# Substitutions in an antibody Fv designed against methyltransferase like 16

Target, methyltransferase like 16 from Bilateria (possibly one domain; residues unprefixed): MALNKSMHPRNRYKDKPPDFAYLASKYPDFQQHFMNGRVSLNFKEPEAVRALTCTLLKEDFGLAIEIPLERLIPTVPLRLNYIHWVEDLIDGQKQPRRGIDIGTGASCIYPLLGATMNGWYFLATEVDDICFDYATKNVEQNNLSDLVKGAFDLLNVKVTSSLDIILLRWNSHTLSQR

Starting Fv (heavy chain H: and light chain L:, each numbered sequentially): VH: QVQLQESGAEVMKPGASVKISCKATGYDITENAMEWVKQRPGHGLEWIGEIDPGDGKTYYNEKFKGKATFTADTSSNTAYMQLSSLTSEDSAVYYCARGDRKFDYWGQGTTLTVSS VL: DIELTQSPATLSVTPGDSVSLSCRASQSVRIRLHWYQQKSHESPRLLIKYADILHSGIPSRFSGSGSGTDFTLSINSVETEDFGMYFCQQHRGQPVTFGGGTKLEIK

Computed backbone of the complex, before any changes:
């Protein structure tokens, strides 16, 4: 259930589900998941879910990302929903704001969305080597390294007292680690 | 716009010390680590180490401990490397470079010649 | 130390040829592998970062691939300005190390 009655009013996916036919016609990596007579996406296949996530980020936000299948694959409508609520909590203005994303994951989706949409500055932390490598690569690939800085773990992070945004990964089944 | 300008070529006698400077323009040196690299014909590129100018922390390749010493002057936006107890093996081109071990900007190189 | 072995040591080609340069690490560097070009009497120039990301301002005829221990730099349709030395560099392990280089020269 990608669309939800409680979605933020500004969430572009609230009442307009993604047009899979259009996306498949534009993105070959996404088209693969509709071959062999399929007319809908199989949300039980990790490869299909990853393809949807990467396709939506590219189409709707201009973000190119890579995510290993062995790590959390974020859902774009849910993550965007959270960003819109954070916008409201911090005055919703497009001003430089500073945040920390603890456990950013391989995608680095919250810092990338926040930086692209709002020009927010982020310190993105991650303890998993593979996730840290991919997050670093995803920041560099989108030319956002001036806004998003990575750190291996919280023990090596110098946190300034001027943080406006603190994002913690919760409701994720991977947060049980640590 | 980012530019790293190194000090000029040096000719030194064995046993001497030399200090090579790397002046940055177009950014504040406290924003990135400053890296130092040695290049000799036949030996390729060797990483000497780095300094974090913001807190002064230094990290040295074990091969260069006792040979190289890094400092920085944030007021002049300049990093320095001192090489001590020079031998002919220290004859090389020395680069400063910017980046967190991904070197996106390089100085023009400082040629050091150590001869008797 | 993580050793990076580049092959071939020298590659002689005619402009317009497409080429591949190899870099192999003695142990996994995951994706923390970068490629540099150095022309005669010049400083190195970053070409490819994190195995396959083209650095800003680098022509699209350059591309990179690989992960772990086996990496490739590809140049599609070599131009006369491309001749020179190519180095790989890793920063997963301490110390940072460079490969020995591949010389790309005109046949």
């Amino acid at each position: 259930m990608a669309l939800n009655k409680s979605m933020h009013p500004r969430n572009r996916y609230k009442d307009k589900p993604p047009d899979f036919a259009y996306l498949a016609s534009k993105y070959p990596d996404f088209q693969q998941h509709f071959m062999n007579g399929r007319v809908s996406l199989n949300f039980k296949e990790p490869e299909a879910v990853r393809a949807l996530t990467c396709t939506l980020l590219k189409e709707d936000f201009g973000l190119a990302i890579e995510i290993p299948l062995e790590r959390l694959i974020p859902t774009v409508p849910l993550r965007l929903n959270y960003i819109h609520w954070v916008e409201d909590l911090i005055d919703g203005q497009k001003q430089p704001r500073r945040g920390i994303d603890i456990g950013t994951g391989a995608s680095c989706i919250y810092p990338l969305l926040g930086a692209t949409m709002n020009g927010w500055y982020f310190l993105a932390t991650e303890v998993d080597d593979i996730c840290f490598d991919y997050a670093t690569k995803n920041v560099e690939q989108n030319n956002l390294s001036d806004l998003v800085k990575g750190a291996f773990d919280l023990l090596n992070v110098k946190v300034t007292s001027s943080l406006d945004i603190i994002l913690l990964r919760w409701n994720s089944h991977t947060l049980s680690q640590r | 716009q980012v530019q790293l300008q190194e000090s000029g070529a040096e000719v030194m006698k064995p046993g001497a010390s030399v200090k090579i400077s790397c002046k940055a323009t177009g950014y504040d040196i406290t924003e990135n680590a400053m890296e130092w690299v040695k290049q000799r014909p036949g030996h390729g590129l060797e990483w000497i180490g780095e300094i974090d100018p913001g807190d002064g922390k230094t990290y040295y390749n074990e091969k260069f401990k006792g040979k190289a010493t890094f400092t920085a002057d944030t007021s002049s936006n300049t990093a320095y490397m001192q090489l001590s107890s020079l031998t002919s093996e220290d004859s090389a081109v020395y680069y400063c470079a910017r980046g967190d071990r991904k070197f996106d900007y390089w100085g023009q190189g400082t040629t050091l010649t150590v001869s008797s | 130390d993580i050793e990076l072995t580049q092959s071939p040591a020298t590659l002689s080609v005619t402009p317009g040829d497409s080429v591949s340069l190899s870099c192999r690490a003695s142990q996994s560097v995951r994706i923390r592998l970068h490629w540099y070009q150095q022309k005669s009497h010049e400083s190195p120039r970053l070409l490819i970062k994190y195995a396959d990301i083209l650095h800003s301002g680098i022509p699209s005829r350059f591309s990179g691939s690989g992960s772990g221990t086996d990496f490739t730099l590809s140049i599609n349709s070599v131009e006369t300005e491309d001749f020179g030395m190519y180095f790989c560099q890793q920063h997963r392990g301490q110390p940072v190390t460079f490969g020995g280089g591949t010389k790309l020269e005109i046949k």

All structures and effects described here are computed, not measured by experiment.

(1) H:D52V, L:I31F and L:D52T together may leave predicted potency about equal to that of the starting design, the initial template. In CDR-L1, L:I31 packs against D133 and K137, whereas phenylalanine lies against Y134 and K137. In CDR-L2, threonine reduces the L:D52 salt bridge with K137 to a hydrogen bond but removes a negative charge near E66, effects that may offset each other. Neither residue at H:52 makes steady contact. The pose shifts, and L:R30 loses its packing on D129 and D133. The template is unchanged.

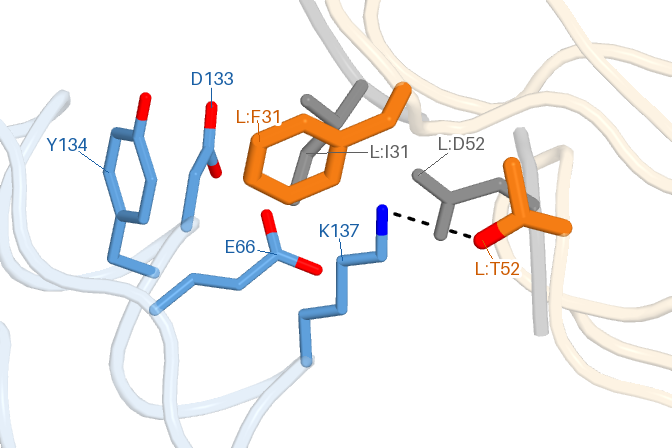
L:I31F and L:D52T beside E66, D133, Y134 and K137, with old side chains gray, new ones orange and target residues blue. Throughout, dashed lines are the polar contacts of just the one model drawn; the discussion ignores those that don't recur across predictions.

(2) Following L:R30T, L:D52N and L:P95V, the binder is predicted to bind far less tightly, and no reliable pose emerges. In the template, L:R30 forms salt bridges with D129 and D133, L:D52 pairs with K137, and L:P95 in CDR-L3 makes no lasting contact. Neutralizing both charged residues could explain the loss, although no substitution is isolated.

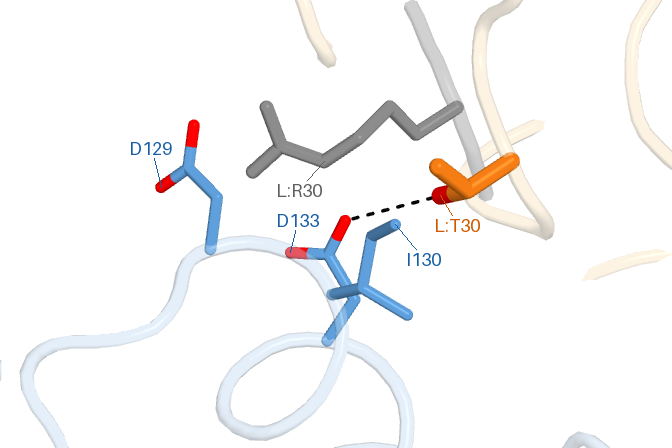
L:R30T beside D129, I130 and D133.

(3) Predicted binding by the H:R101D mutant surpasses that of the template. Neither side chain at this CDR-H3 position steadily touches the target, so the benefit is probably indirect, perhaps through loop shape or overall charge. Elsewhere, H:N32 gains a hydrogen bond to K149, L:S56 gains one to N143, and L:R32 packs against T136. This mutant becomes the template.

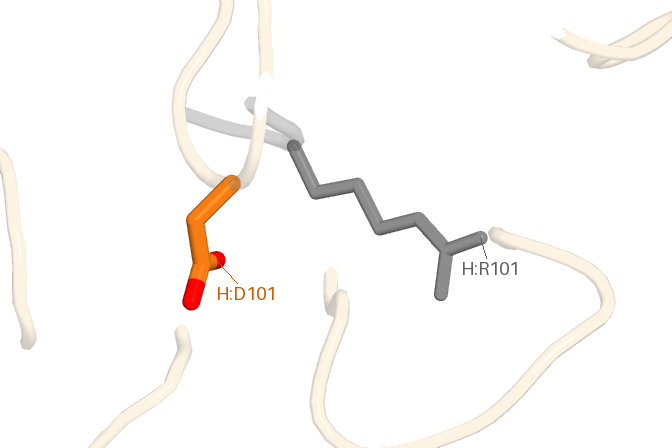
H:R101D, with no target residue near enough to draw.

(4) L:I53F may render the binder less potent in the model. The CDR-L2 isoleucine rests against K137, E140 and Q141 on a target helix, and the ring keeps only E140 and Q141. L:I31 and L:Y50 gain packing, but the hydrogen bonds to K149 and N143 disappear, as does L:R32 packing on T136, and L:D52 approaches the like-charged E66. The bulkier side chain may seat the loop less well.

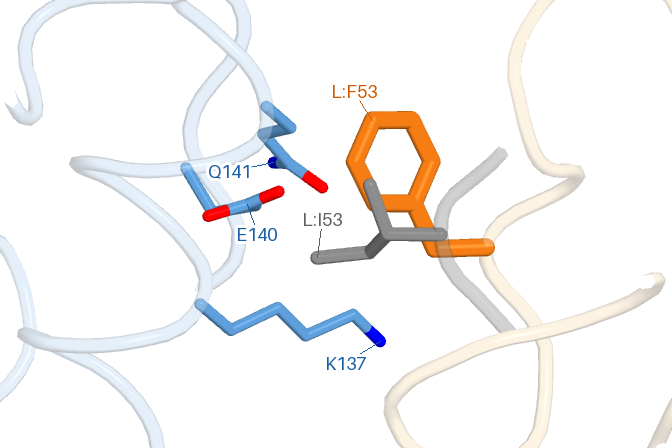
L:I53F beside K137, E140 and Q141.

(5) Following H:N32R, the binder is expected to bind about as tightly as the template. Arginine in CDR-H1 exchanges the hydrogen bond to K149 for a salt bridge with D146, but places its positive charge near K149. Attraction and repulsion plausibly cancel, and the substitution is not retained.

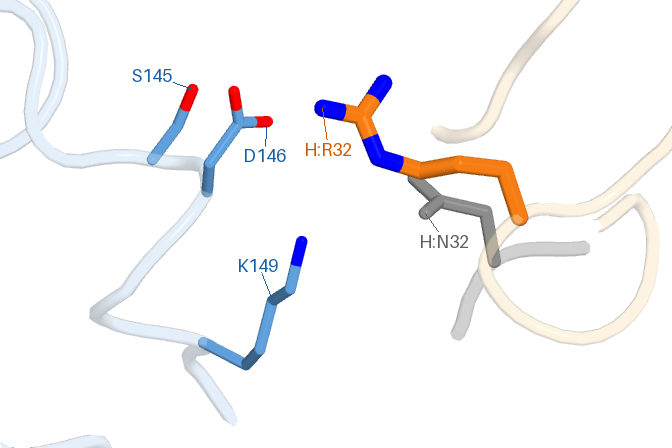
H:N32R beside S145, D146 and K149.

(6) Computed binding by the L:I53M mutant trails that of the template. Methionine preserves packing on K137, E140 and Q141, and L:Y50 gains contact with K137. As with phenylalanine, however, the hydrogen bonds to K149 and N143 are lost and L:D52 nears E66. Both results suggest that the compact, branched shape of isoleucine matters beyond hydrophobicity alone.

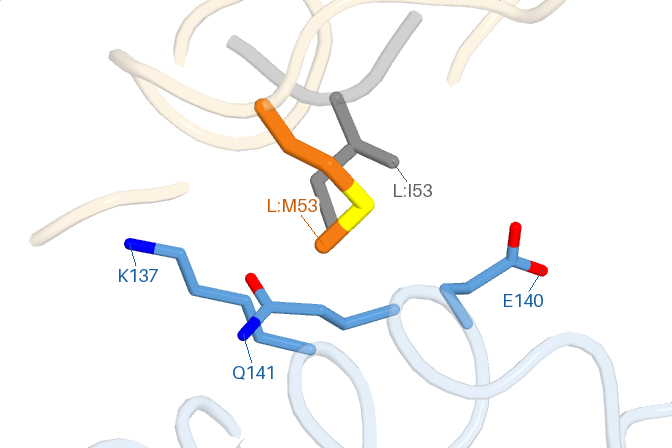
L:I53M beside K137, E140 and Q141.

(7) L:R30K, L:K49Y and L:S56G may render the binder far less potent, according to a prediction that gives no dependable pose. Lysine keeps the charge of L:R30 but has less reach toward D129 and D133. Tyrosine cannot reproduce the salt bridge between framework residue L:K49 and E140, and glycine lacks the hydroxyl of L:S56, which hydrogen-bonds to N143. Any of these could contribute.

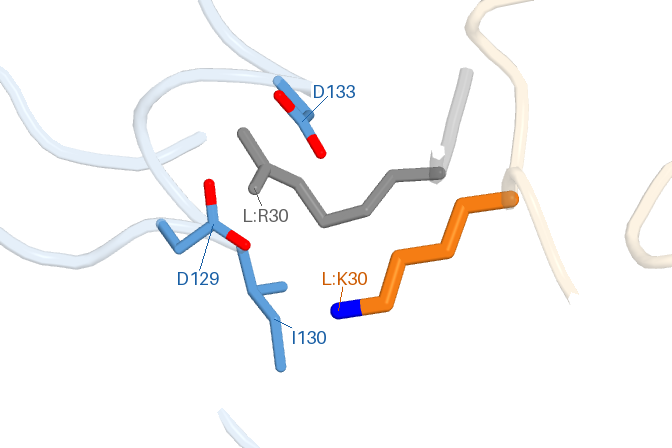
L:R30K beside D129, I130 and D133.

(8) Following H:R98H, the binder is predicted to bind far less tightly and cannot be placed with confidence. H:R98 in CDR-H3 only grazes D146, so its contacts do not explain so large an effect. The arginine may support the loop or provide longer-range attraction that the shorter, mostly neutral histidine cannot.

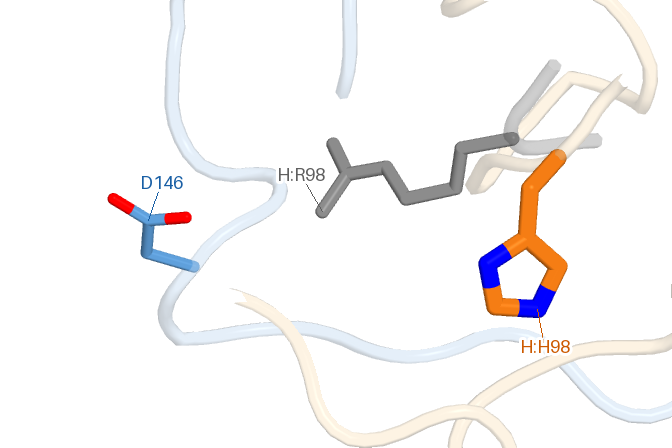
H:R98H beside D146.

(9) Modelled binding by the H:R98Y, L:I31E and L:Y50R mutant falls far below that of the template, without a credible pose. L:I31E would put a carboxylate next to D133, and L:Y50R removes an aromatic ring that packs against T136 and E140. Given mutant 8, losing H:R98 might suffice, so the light-chain substitutions cannot be judged separately.

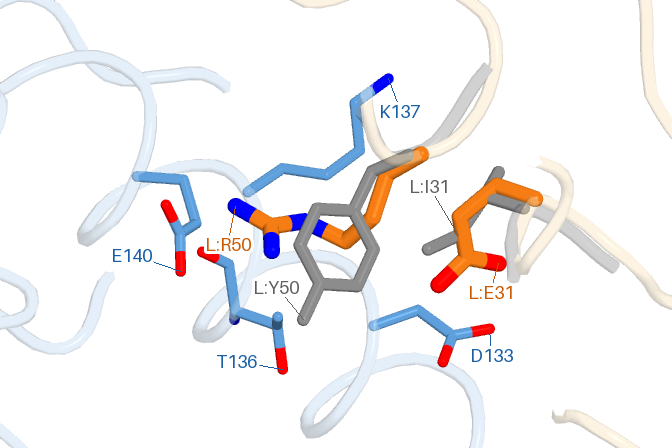
L:Y50R and L:I31E, laid onto the template pose, beside D133, T136, K137 and E140.

(10) H:D55Y, H:K102I and L:I31F may lower predicted potency relative to the template. Tyrosine in CDR-H2 creates packing on V157 and K158, phenylalanine adds Y134 to the contacts of L:31, and L:R92 gains a salt bridge with D129. However, the CDR-H3 salt bridge from H:K102 to E140 gives way to a marginal isoleucine contact, L:R30 loses packing, and H:N32 releases K149. The added contacts apparently fail to offset these losses.

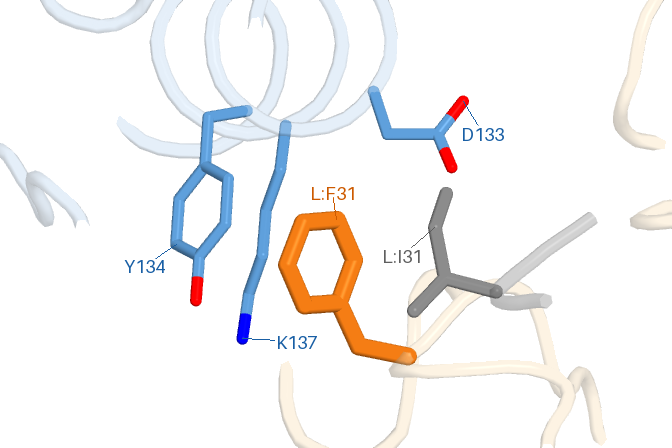
L:I31F beside D133, Y134 and K137.

(11) Following L:R30Y, L:I31L and L:Y50G, the binder is expected to bind far less tightly, and its pose is unresolved. Tyrosine removes the charge facing D129 and D133, leucine alters the branching against D133 and K137, and glycine strips away the ring on T136 and E140. Weakening CDR-L1 and CDR-L2 together is a plausible cause.

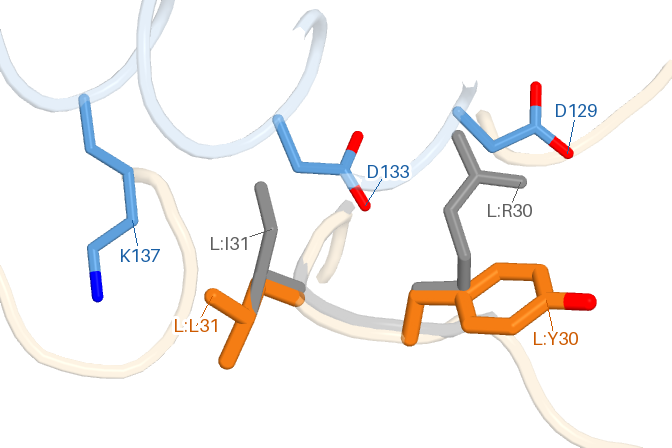
L:R30Y and L:I31L, laid onto the template pose, beside D129, D133 and K137.

(12) Predicted binding by the L:R30T, L:I31V and L:R92K mutant exceeds that of the template. The pose shifts, and L:K92 in CDR-L3 forms salt bridges with D129 and D133, where L:R92 had no steady contact. L:T30 gives up those salt bridges but hydrogen-bonds to D133, while the smaller L:V31 packs against Y134 as well as D133 and K137. L:Y50 gains packing and a backbone hydrogen bond with K137.

The gain comes despite L:D52 nearing E66 and the loss of the hydrogen bonds to K149 and N143, so those changes alone need not explain mutants 4 and 6. L:R30T also occurs in mutant 2, and may work here because L:K92 takes over the acidic pair, though no substitution is isolated. All three enter the template.

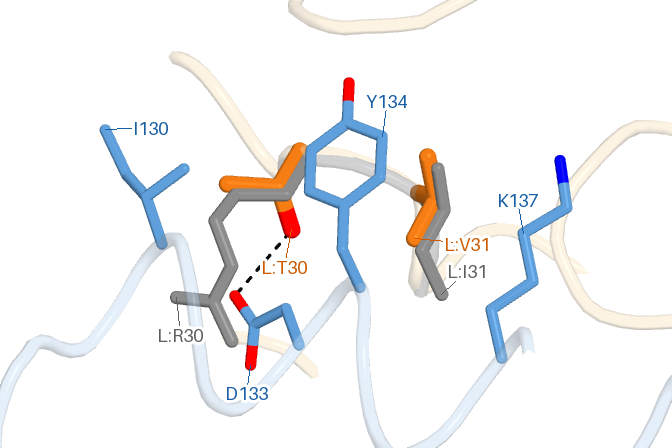
L:R30T and L:I31V beside I130, D133, Y134 and K137, with the old binder laid onto the new pose.

(13) H:E31D, H:G54A and L:H55N may leave the binder about as potent as the template in the model. These positions, in CDR-H1, CDR-H2 and CDR-L2 respectively, make no persistent target contact before or after, consistent with the neutral result. None is carried forward.

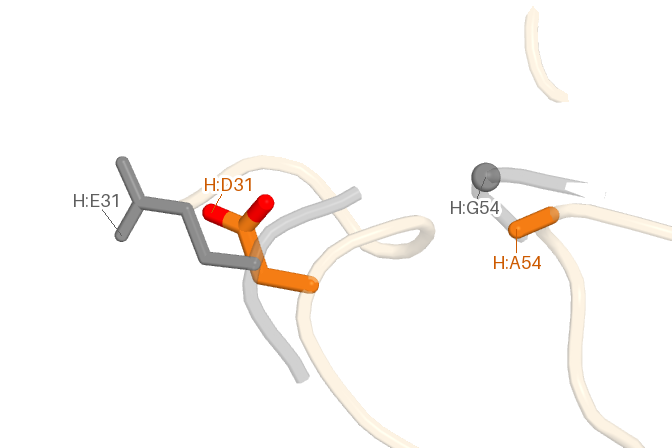
H:E31D and H:G54A, with no target residue near enough to draw.

(14) Following L:R32K, L:D52G and L:I53T, the binder is predicted to bind far less tightly, with no trustworthy pose. L:R32 in CDR-L1 forms a salt bridge with D133 and a hydrogen bond to T136, a combination lysine may struggle to match. Glycine forfeits the salt bridge with K137, and threonine offers less nonpolar surface to K137, E140 and Q141. Their separate effects are unknown.

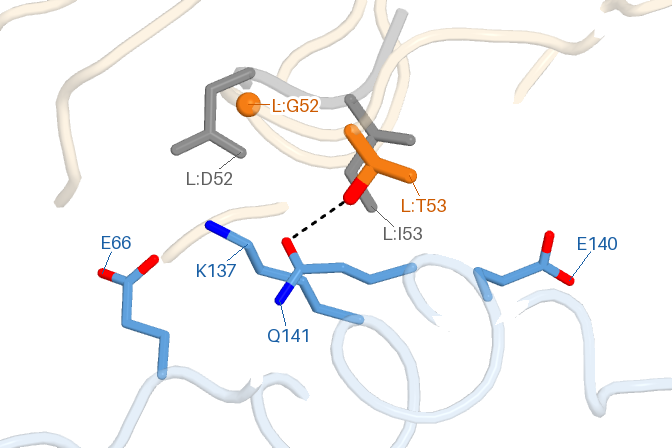
L:I53T and L:D52G beside E66, K137, E140 and Q141.

(15) Computed binding by the L:Q94K mutant resembles that of the template. Neither residue at this CDR-L3 position engages the target steadily, so the extra charge appears to find no partner. The template stands.

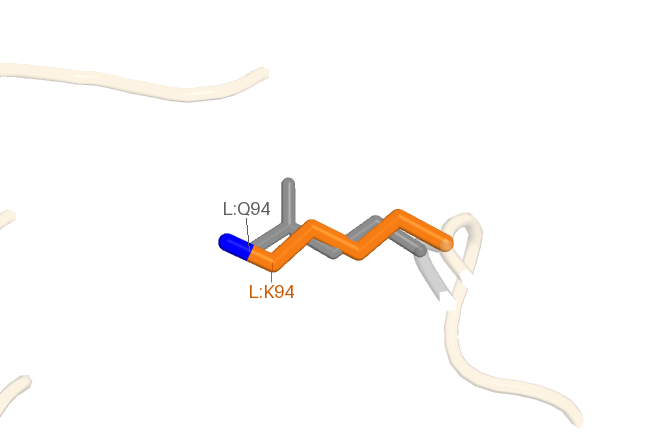
L:Q94K, with no target residue near enough to draw.

The best design is mutant 12, carrying H:R101D, L:R30T, L:I31V and L:R92K. It is predicted to bind far better than the starting design, with a moderately confident interface.

Final sequence: VH: QVQLQESGAEVMKPGASVKISCKATGYDITENAMEWVKQRPGHGLEWIGEIDPGDGKTYYNEKFKGKATFTADTSSNTAYMQLSSLTSEDSAVYYCARGDDKFDYWGQGTTLTVSS VL: DIELTQSPATLSVTPGDSVSLSCRASQSVTVRLHWYQQKSHESPRLLIKYADILHSGIPSRFSGSGSGTDFTLSINSVETEDFGMYFCQQHKGQPVTFGGGTKLEIK

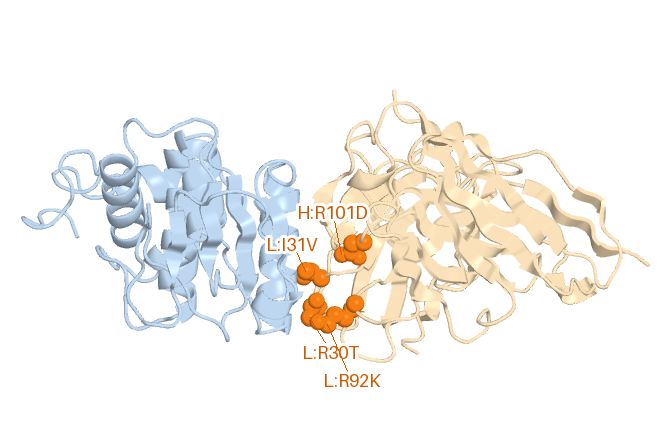
The final complex, with the target pale blue, the binder pale orange and side chains that differ from the start as orange spheres.

The predictions favor a binder that covers the helical surface from D129 to Q141, mainly with its light chain. Positive side chains suit the acidic residues: L:K92 at D129 and D133, L:R32 at D133, and L:K49 and H:K102 at E140. Compact, branched residues at L:31 and L:53 and an aromatic ring at L:50 supply packing around K137, which pairs with L:D52 despite the nearby E66. A small polar residue suits L:30 when accompanied by L:V31 and L:K92. In CDR-H3, the predictions favor aspartate at H:101 and keeping H:R98, although neither makes substantial contact. They disfavor phenylalanine or methionine at L:53, and combinations that remove salt bridges without replacing them or sacrifice the L:Y50 ring.